Target, a DUF4352 domain-containing protein from Lysinibacillus capsici: MESFEFNKTIVKERVSTKANEGNKFLILNFNVINNGTEADELMKQRDGASLKAVYNDKYDYEVSVTLMDGDLHHENVRPLSTVKGFVAIEMPDKVVEASENISIFMEKEEDKVQINIR

Starting nanobody, numbered sequentially along the chain: QVQLVESGGGLVQAGGSLRLSCAASGRTSSITSMGWFRQAPGKEREFVAAIWLSNDKTYYADSVKGRFTISRDNAKNTVYLQMNSLKPEDTAVYYCAASDGFSFPVILPKRYDYWGQGTQVTVSS

Backbone model:
């Protein structure tokens, strides 16, 4: 994960979308590297990686798929290549503004990664 | 096998409002997104707004953000474009578009399978 931000709006290529009223997006920016010999579909629900945010070790927030350019839910990464993109997770403003921890959990096959962002 | 019919275009003074409608007919259950594009004389067709029907999430070109609102009826066969604070630069033919596939990225006209004939919007100064 290269960076993250909270924002009410996602803007890409002169197009925007907003989070629902009372919510913001947690935007996670990634550089995705495929060191394998086959194309890889990163975020497909069947066989792709799963990703969620957990607030206060208790409340789960799932990926919010968008039609925005760069949304990793729709990307294939060619063999021996890198793609930049983002994943969005819609969260209530109260969660964004709170002081309790937020952790990102990613799972793909047997690999599990936890990233503490707050 | 989907037909789109626009209505609501016309002449309006700058600062005024118009509401465009697009009625879909035919095999509409396959439609996944609907939206609006516009084309001014001598220019390429440009994205205005779209709605993703599965979650009602809306997408706006920066040039219309805050002035235009896309919405739909409960039957999901008609979409609307409420255009407020109109400017002479908004003068164009407005086209309704629909996709029965995946309209990613949402801005690209080639991702939309069905198109209306267009309705003229003219904003006078």
């Amino acid at each position: 994960m290269e960076s993250f931000e909270f924002n009410k709006t996602i803007v890409k290529e002169r197009v925007s979308t907003k989070a629902n009223e009372g919510n913001k997006f947690l935007i996670l920016n990634f550089n995705v590297i495929n060191n394998g010999t086959e194309a890889d579909e990163l975020m497909k629900q069947r066989d792709g990686a799963s990703l969620k945010a957990v607030y206060n070790d208790k409340y789960d927030y799932e990926v919010s798929v968008t039609l925005m350019d760069g949304d990793l839910h729709h990307e294939n990464v060619r063999p021996l290549s890198t793609v930049k993109g983002f994943v969005a997770i819609e969260m209530p403003d109260k969660v964004v503004e709170a002081s309790e921890n937020i952790s990102i959990f990613m799972e793909k096959e047997e690999d599990k990664v936890q990233i503490n962002i707050r | 096998q989907v037909q789109l019919v626009e209505s609501g275009g016309g002449l309006v003074q700058a600062g005024g409002s118009l509401r465009l409608s697009c009625a879909a007919s035919g095999r509409t259950s396959s439609i996944t997104s609907m939206g609006w594009f516009r084309q001014a004389p001598g220019k390429e067709r440009e994205f205005v707004a779209a709605i993703w029907l599965s979650n009602d999430k809306t997408y706006y070109a920066d040039s219309v953000k805050g002035r235009f609102t896309i919405s739909r009826d409960n039957a999901k066969n008609t979409v609307y474009l409420q255009m407020n604070s109109l400017k002479p630069e908004d003068t164009a033919v407005y086209y309704c578009a629909a996709s029965d596939g995946f309209s990613f990225p949402v801005i690209l006209p080639k991702r939309y399978d069905y198109w209306g004939q267009g309705t003229q919007v003219t904003v006078s100064s």

Nothing was tested in the laboratory, and all structures and binding effects were predicted computationally.

## Variant 1

K57R changed a CDR2 lysine that hydrogen-bonded to target N20 and formed a salt bridge with target E90. In this binder, the swap was predicted to boost binding, and the variant became the parent. R57 kept the salt bridge and traded the N20 bond for packing on target F25. Its flat, charged tip probably suited a site offering both an acid and an aromatic ring.

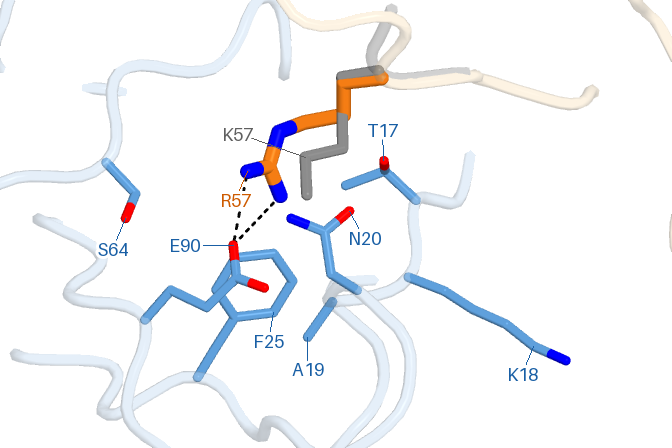
K57R near target N20, F25 and E90, with the old side chain gray, the new one orange and target residues blue. Throughout, dashed lines are the polar contacts of just the one model drawn; the text counts only contacts that most of the models share.

## Variant 2

R57F was combined with F102M, S103G and P105L in CDR3. Besides the R57 contacts, these positions supplied packing on target L67 and H74 (F102), a faint touch on L67 (S103) and packing on D69 (P105). The variant was predicted to bind far worse and was dropped. No reliable complex emerged. Phenylalanine cannot form a salt bridge, a plausible cost, although no swap was isolated.

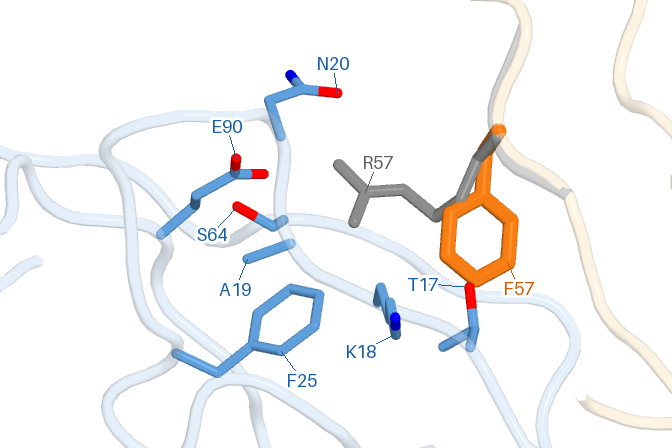
R57F on the parent's pose, near target F25 and E90.

## Variant 3

R57F next accompanied F102Y, S103A and F104M. The parent's F104 lay against target L67, D69 and H74, sharing part of that patch with F102. With these swaps built in, the binder was expected to be a far looser partner. Its placement was uncertain, and the loss of charge at 57 could not be separated from the CDR3 changes.

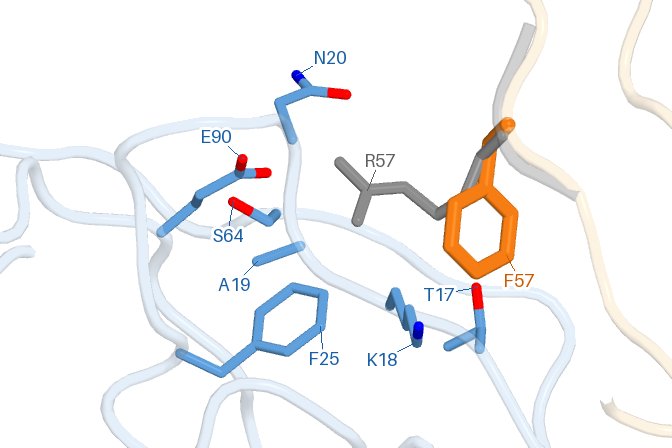
R57F overlaid on the parent complex, beside target N20, F25 and E90.

## Variant 4

R57F and F102M were joined by T58S and V106H. Binder T58 made a backbone hydrogen bond to target T17, while V106 paired its backbone with target L67 and packed against it. Introduced into the parent, the set severely impaired predicted binding. The model found no dependable arrangement. A bulkier, polar histidine may have fitted poorly against L67, but the R57 salt bridge had also been removed.

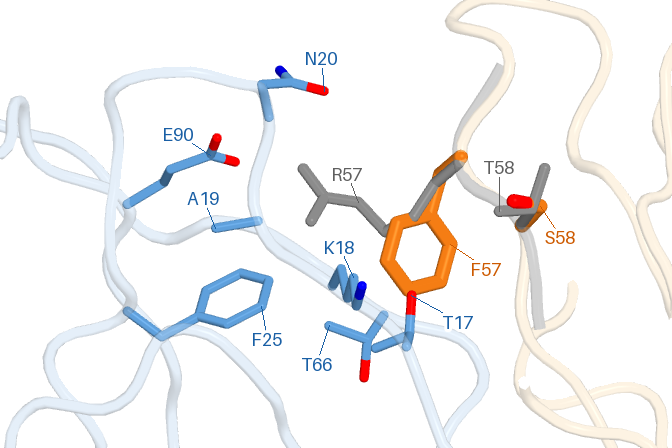
R57F and T58S on the parent's pose, near target T17, F25 and E90.

## Variant 5

R57Y came with F102I, P105L and I107V, the last shortening a CDR3 side chain that rested on target V15. Binding was expected to decrease relative to the parent. Y57 packed on target F25, S64, T66 and E90 and hydrogen-bonded to S64 and E90. L105 and V107 kept their positions' contacts, but I102 had no stable partner and F104 left target D69. The neutral hydrogen bonds may not have repaid the lost salt bridge and CDR3 packing.

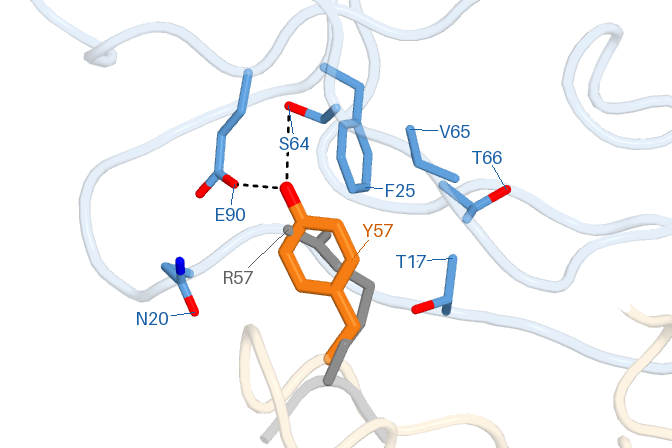
R57Y among target F25, S64, T66 and E90.

## Variant 6

I107R alone replaced the isoleucine on target V15. In this binder, it was predicted to reduce binding sharply. With no trustworthy pose, the cause remained unclear. The long, charged side chain apparently could not make up for the hydrophobic contact in this particular parent.

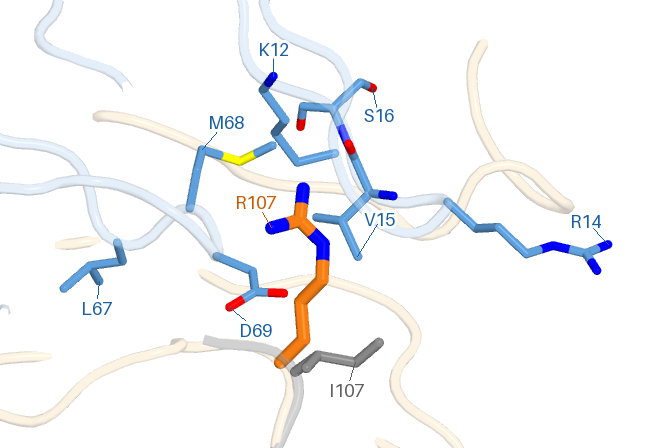
I107R on the parent's pose, near target V15 and D69.

## Variant 7

S33V in CDR1 and D56G in CDR2 changed residues without persistent target contacts. They were combined with F102P and S103N, where the old side chains packed on target L67 and H74 and grazed L67, respectively. This variant was predicted to bind better and was kept as the parent.

N103 packed on target L67 and V33 brushed it, while G56 and P102 made no lasting contact. Binder F104 lost packing on target L67 and D69, and binder K65 on target S16. These contacts did not explain the gain. Glycine and proline may have favored useful loop shapes.

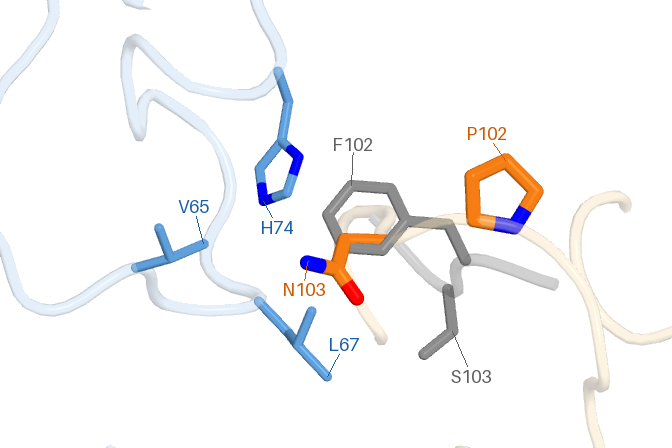
S103N and F102P near target V65, L67 and H74, with the old binder laid onto the new pose.

## Variant 8

R57L alone removed the arginine that engaged target F25 and E90. The target was expected to find this binder a much looser partner. L57 only skimmed target T17, K18, N20 and V65. Binder V33, K65 and F104 gained packing, and N103 lost it. Leucine probably lacked both the reach and the polarity this site favored.

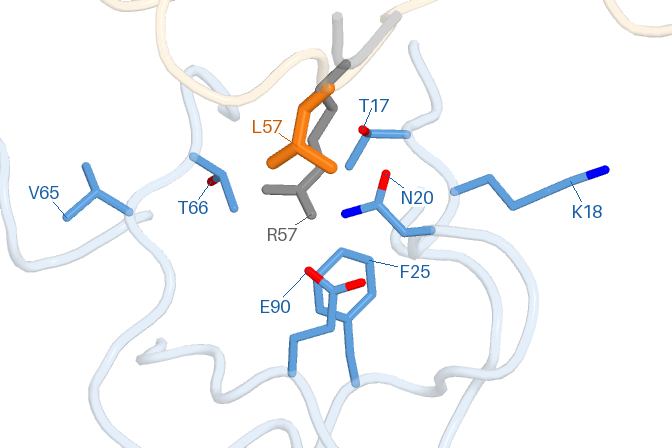
L57, from the R57L swap, near target T17, K18, N20 and E90.

## Variant 9

R57Y, T58Y and Y59Q changed a stretch of CDR2, alongside F104R. Binder Y59 packed on target T17, L67 and M68 and hydrogen-bonded to the L67 backbone, whereas F104 now only grazed target L67 and H74. Placed in the parent, the swaps greatly impaired predicted binding. No convincing complex formed. Losing the R57 charge and Y59 ring together was a likely cause.

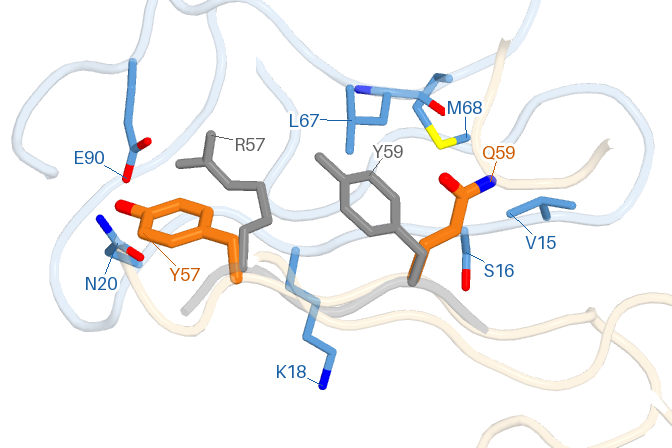
R57Y and Y59Q on the parent's pose, near target L67, M68 and E90.

## Variant 10

W52F, Y59F, N103Q and F104Y were all conservative swaps around target L67. Binder W52 in CDR2 covered target V65, T66 and L67, and the other three residues also touched L67. Expected binding fell far below that of the parent, and the pose was unreliable. F59 lacked the hydroxyl that presumably bonded to the L67 backbone, though any of the swaps could have contributed.

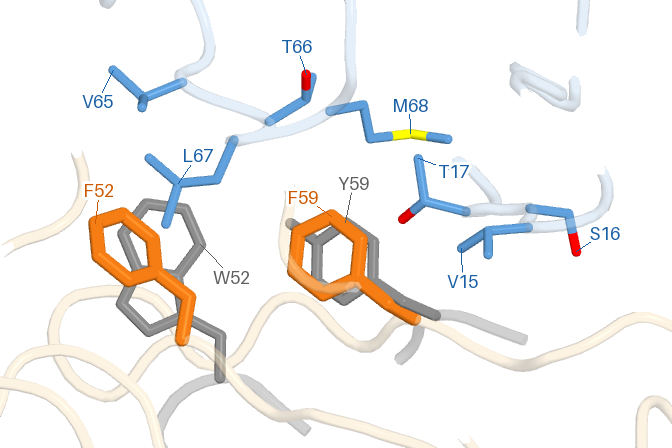
Y59F and W52F near target T17, V65, T66 and L67.

## Variant 11

Y59R alone replaced the tyrosine lying across target T17, L67 and M68. In this binder, the swap greatly reduced predicted binding. The model could not place the variant with confidence. A flexible, charged side chain was probably a poor substitute for a ring on this largely nonpolar patch.

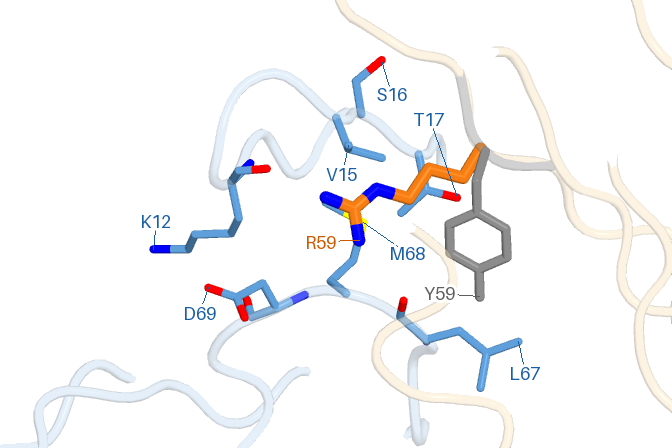
Y59R on the parent's pose, near target T17, L67 and M68.

## Variant 12

S29F, W52N, N55D and I107R were made together. Binder S29 (CDR1) and N55 (CDR2) had no regular target contact, W52 covered target V65 through L67, and I107 sat on target V15. The variant was predicted to bind better and became the parent.

R107 retained V15, reached target E13 and formed a salt bridge with target D69. N52 packed only on L67, D55 brushed target V65, and F29 stayed off the interface. F104 gained packing on target L67 and H74 as N103 lost its L67 contact. The new salt bridge plausibly helped, but I107R alone had fared badly in an earlier parent, so its value apparently depended on other swaps made here or in variant 7.

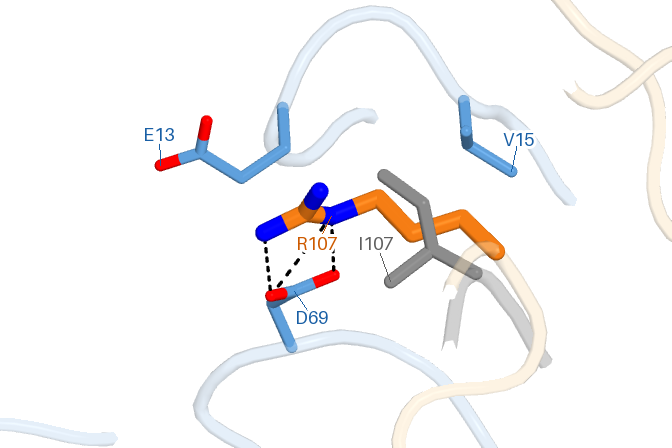
I107R beside target E13, V15 and D69.

## Variant 13

D55Q, Y59A, F104N and R107N replaced a residue at the edge of the interface, the central tyrosine, a ring on target L67, D71 and H74, and the arginine paired with target D69. So modified, the binder was predicted to be a far looser partner. A59 and N104 retained only target L67, N107 only V15, and Q55 still grazed V65. R57 gained contacts with target V65 and L67, which probably could not offset two lost rings and a salt bridge.

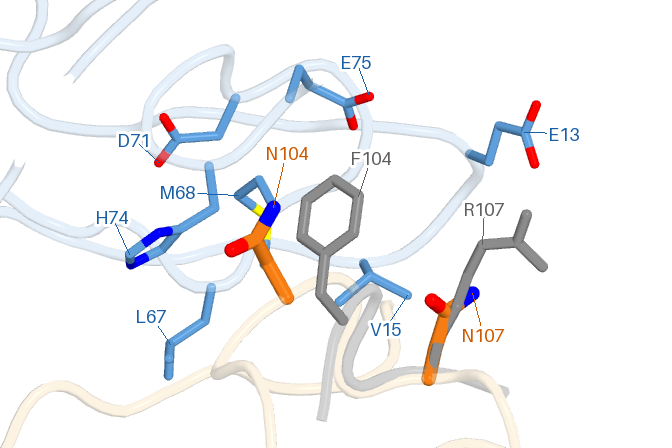
F104N and R107N near target E13, V15, L67, D71 and H74.

## Variant 14

Y59L alone exchanged the tyrosine that packed on target T17, L67 and M68 and bonded to the L67 backbone. Swapped into the parent, it severely impaired modelled binding. L59 packed on target V15, S16, L67 and M68 but made no hydrogen bond. Binder R57 and V106 also lost their bonds to the backbones of target K18 and L67, respectively, and R107 left target E13. Hydrophobic packing thus seemed insufficient, and the tyrosine may have held neighboring contacts in register.

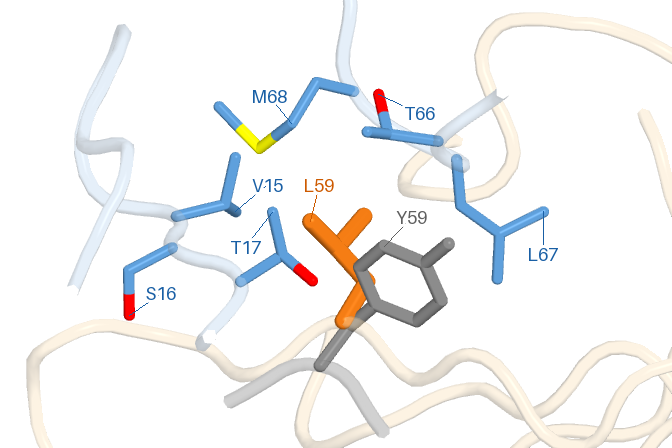
Y59L near target V15, S16, L67 and M68.

## Variant 15

V33I, R57K, F104Y and R107S were combined. Binder V33 brushed target L67, R57 engaged target K18, F25 and E90, F104 covered target L67, D71 and H74, and R107 spanned target E13, V15 and D69. Binding was expected to decrease relative to the parent, which was retained.

I33 packed on L67. Y104 packed on target L67, D69, H74 and E75 and hydrogen-bonded to E75 and the G70 backbone. However, K57 kept only the E90 salt bridge, and S107 merely grazed V15. Losing both arginines probably outweighed the new contacts.

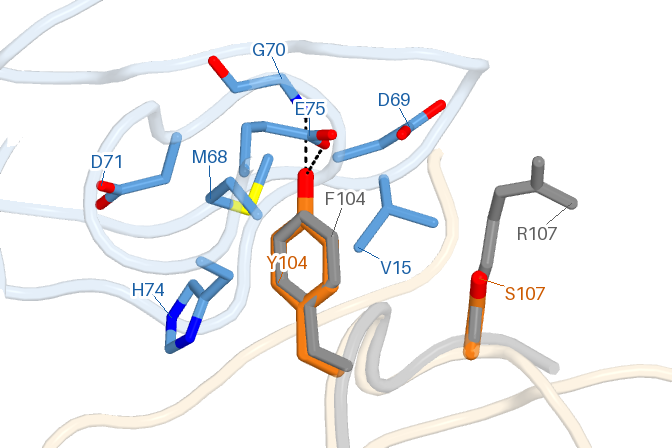
F104Y and R107S near target V15, D69, G70, H74 and E75.

## Final design and target preferences

Variant 12 was the best overall, with a confidently modelled interface and far better predicted binding than the start. It carried S29F, S33V, W52N, N55D, D56G, K57R, F102P, S103N and I107R.

Final sequence: QVQLVESGGGLVQAGGSLRLSCAASGRTFSITVMGWFRQAPGKEREFVAAINLSDGRTYYADSVKGRFTISRDNAKNTVYLQMNSLKPEDTAVYYCAASDGPNFPVRLPKRYDYWGQGTQVTVSS

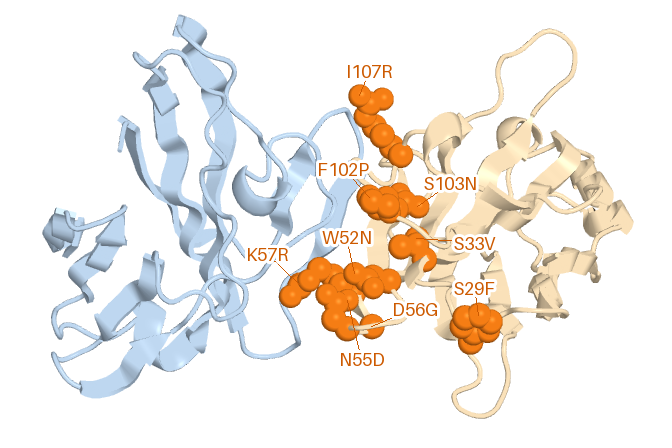
The final complex, with the target pale blue, the binder pale orange and side chains differing from the start as orange spheres.

The predictions favored two CDR2 anchors, each supported by single swaps: arginine at binder position 57 against target F25 and E90, and tyrosine at 59, packing on target T17, L67 and M68 while bonding to the L67 backbone. Binder T58, Y60 and D62 added backbone bonds along target R14 to T17, with framework F47 on target V15.

In CDR3, the favored design placed an aromatic ring at 104 against target L67 and H74, P105 on target D69, and V106 packed and backbone-paired with L67. Arginine at 107 bridged to D69, but was favored only alongside other swaps. The large rings at binder positions 52 and 102 were dispensable in the combinations that carried forward. The predictions argued against removing the charge at 57, replacing Y59, or trading these anchors for more contacts elsewhere.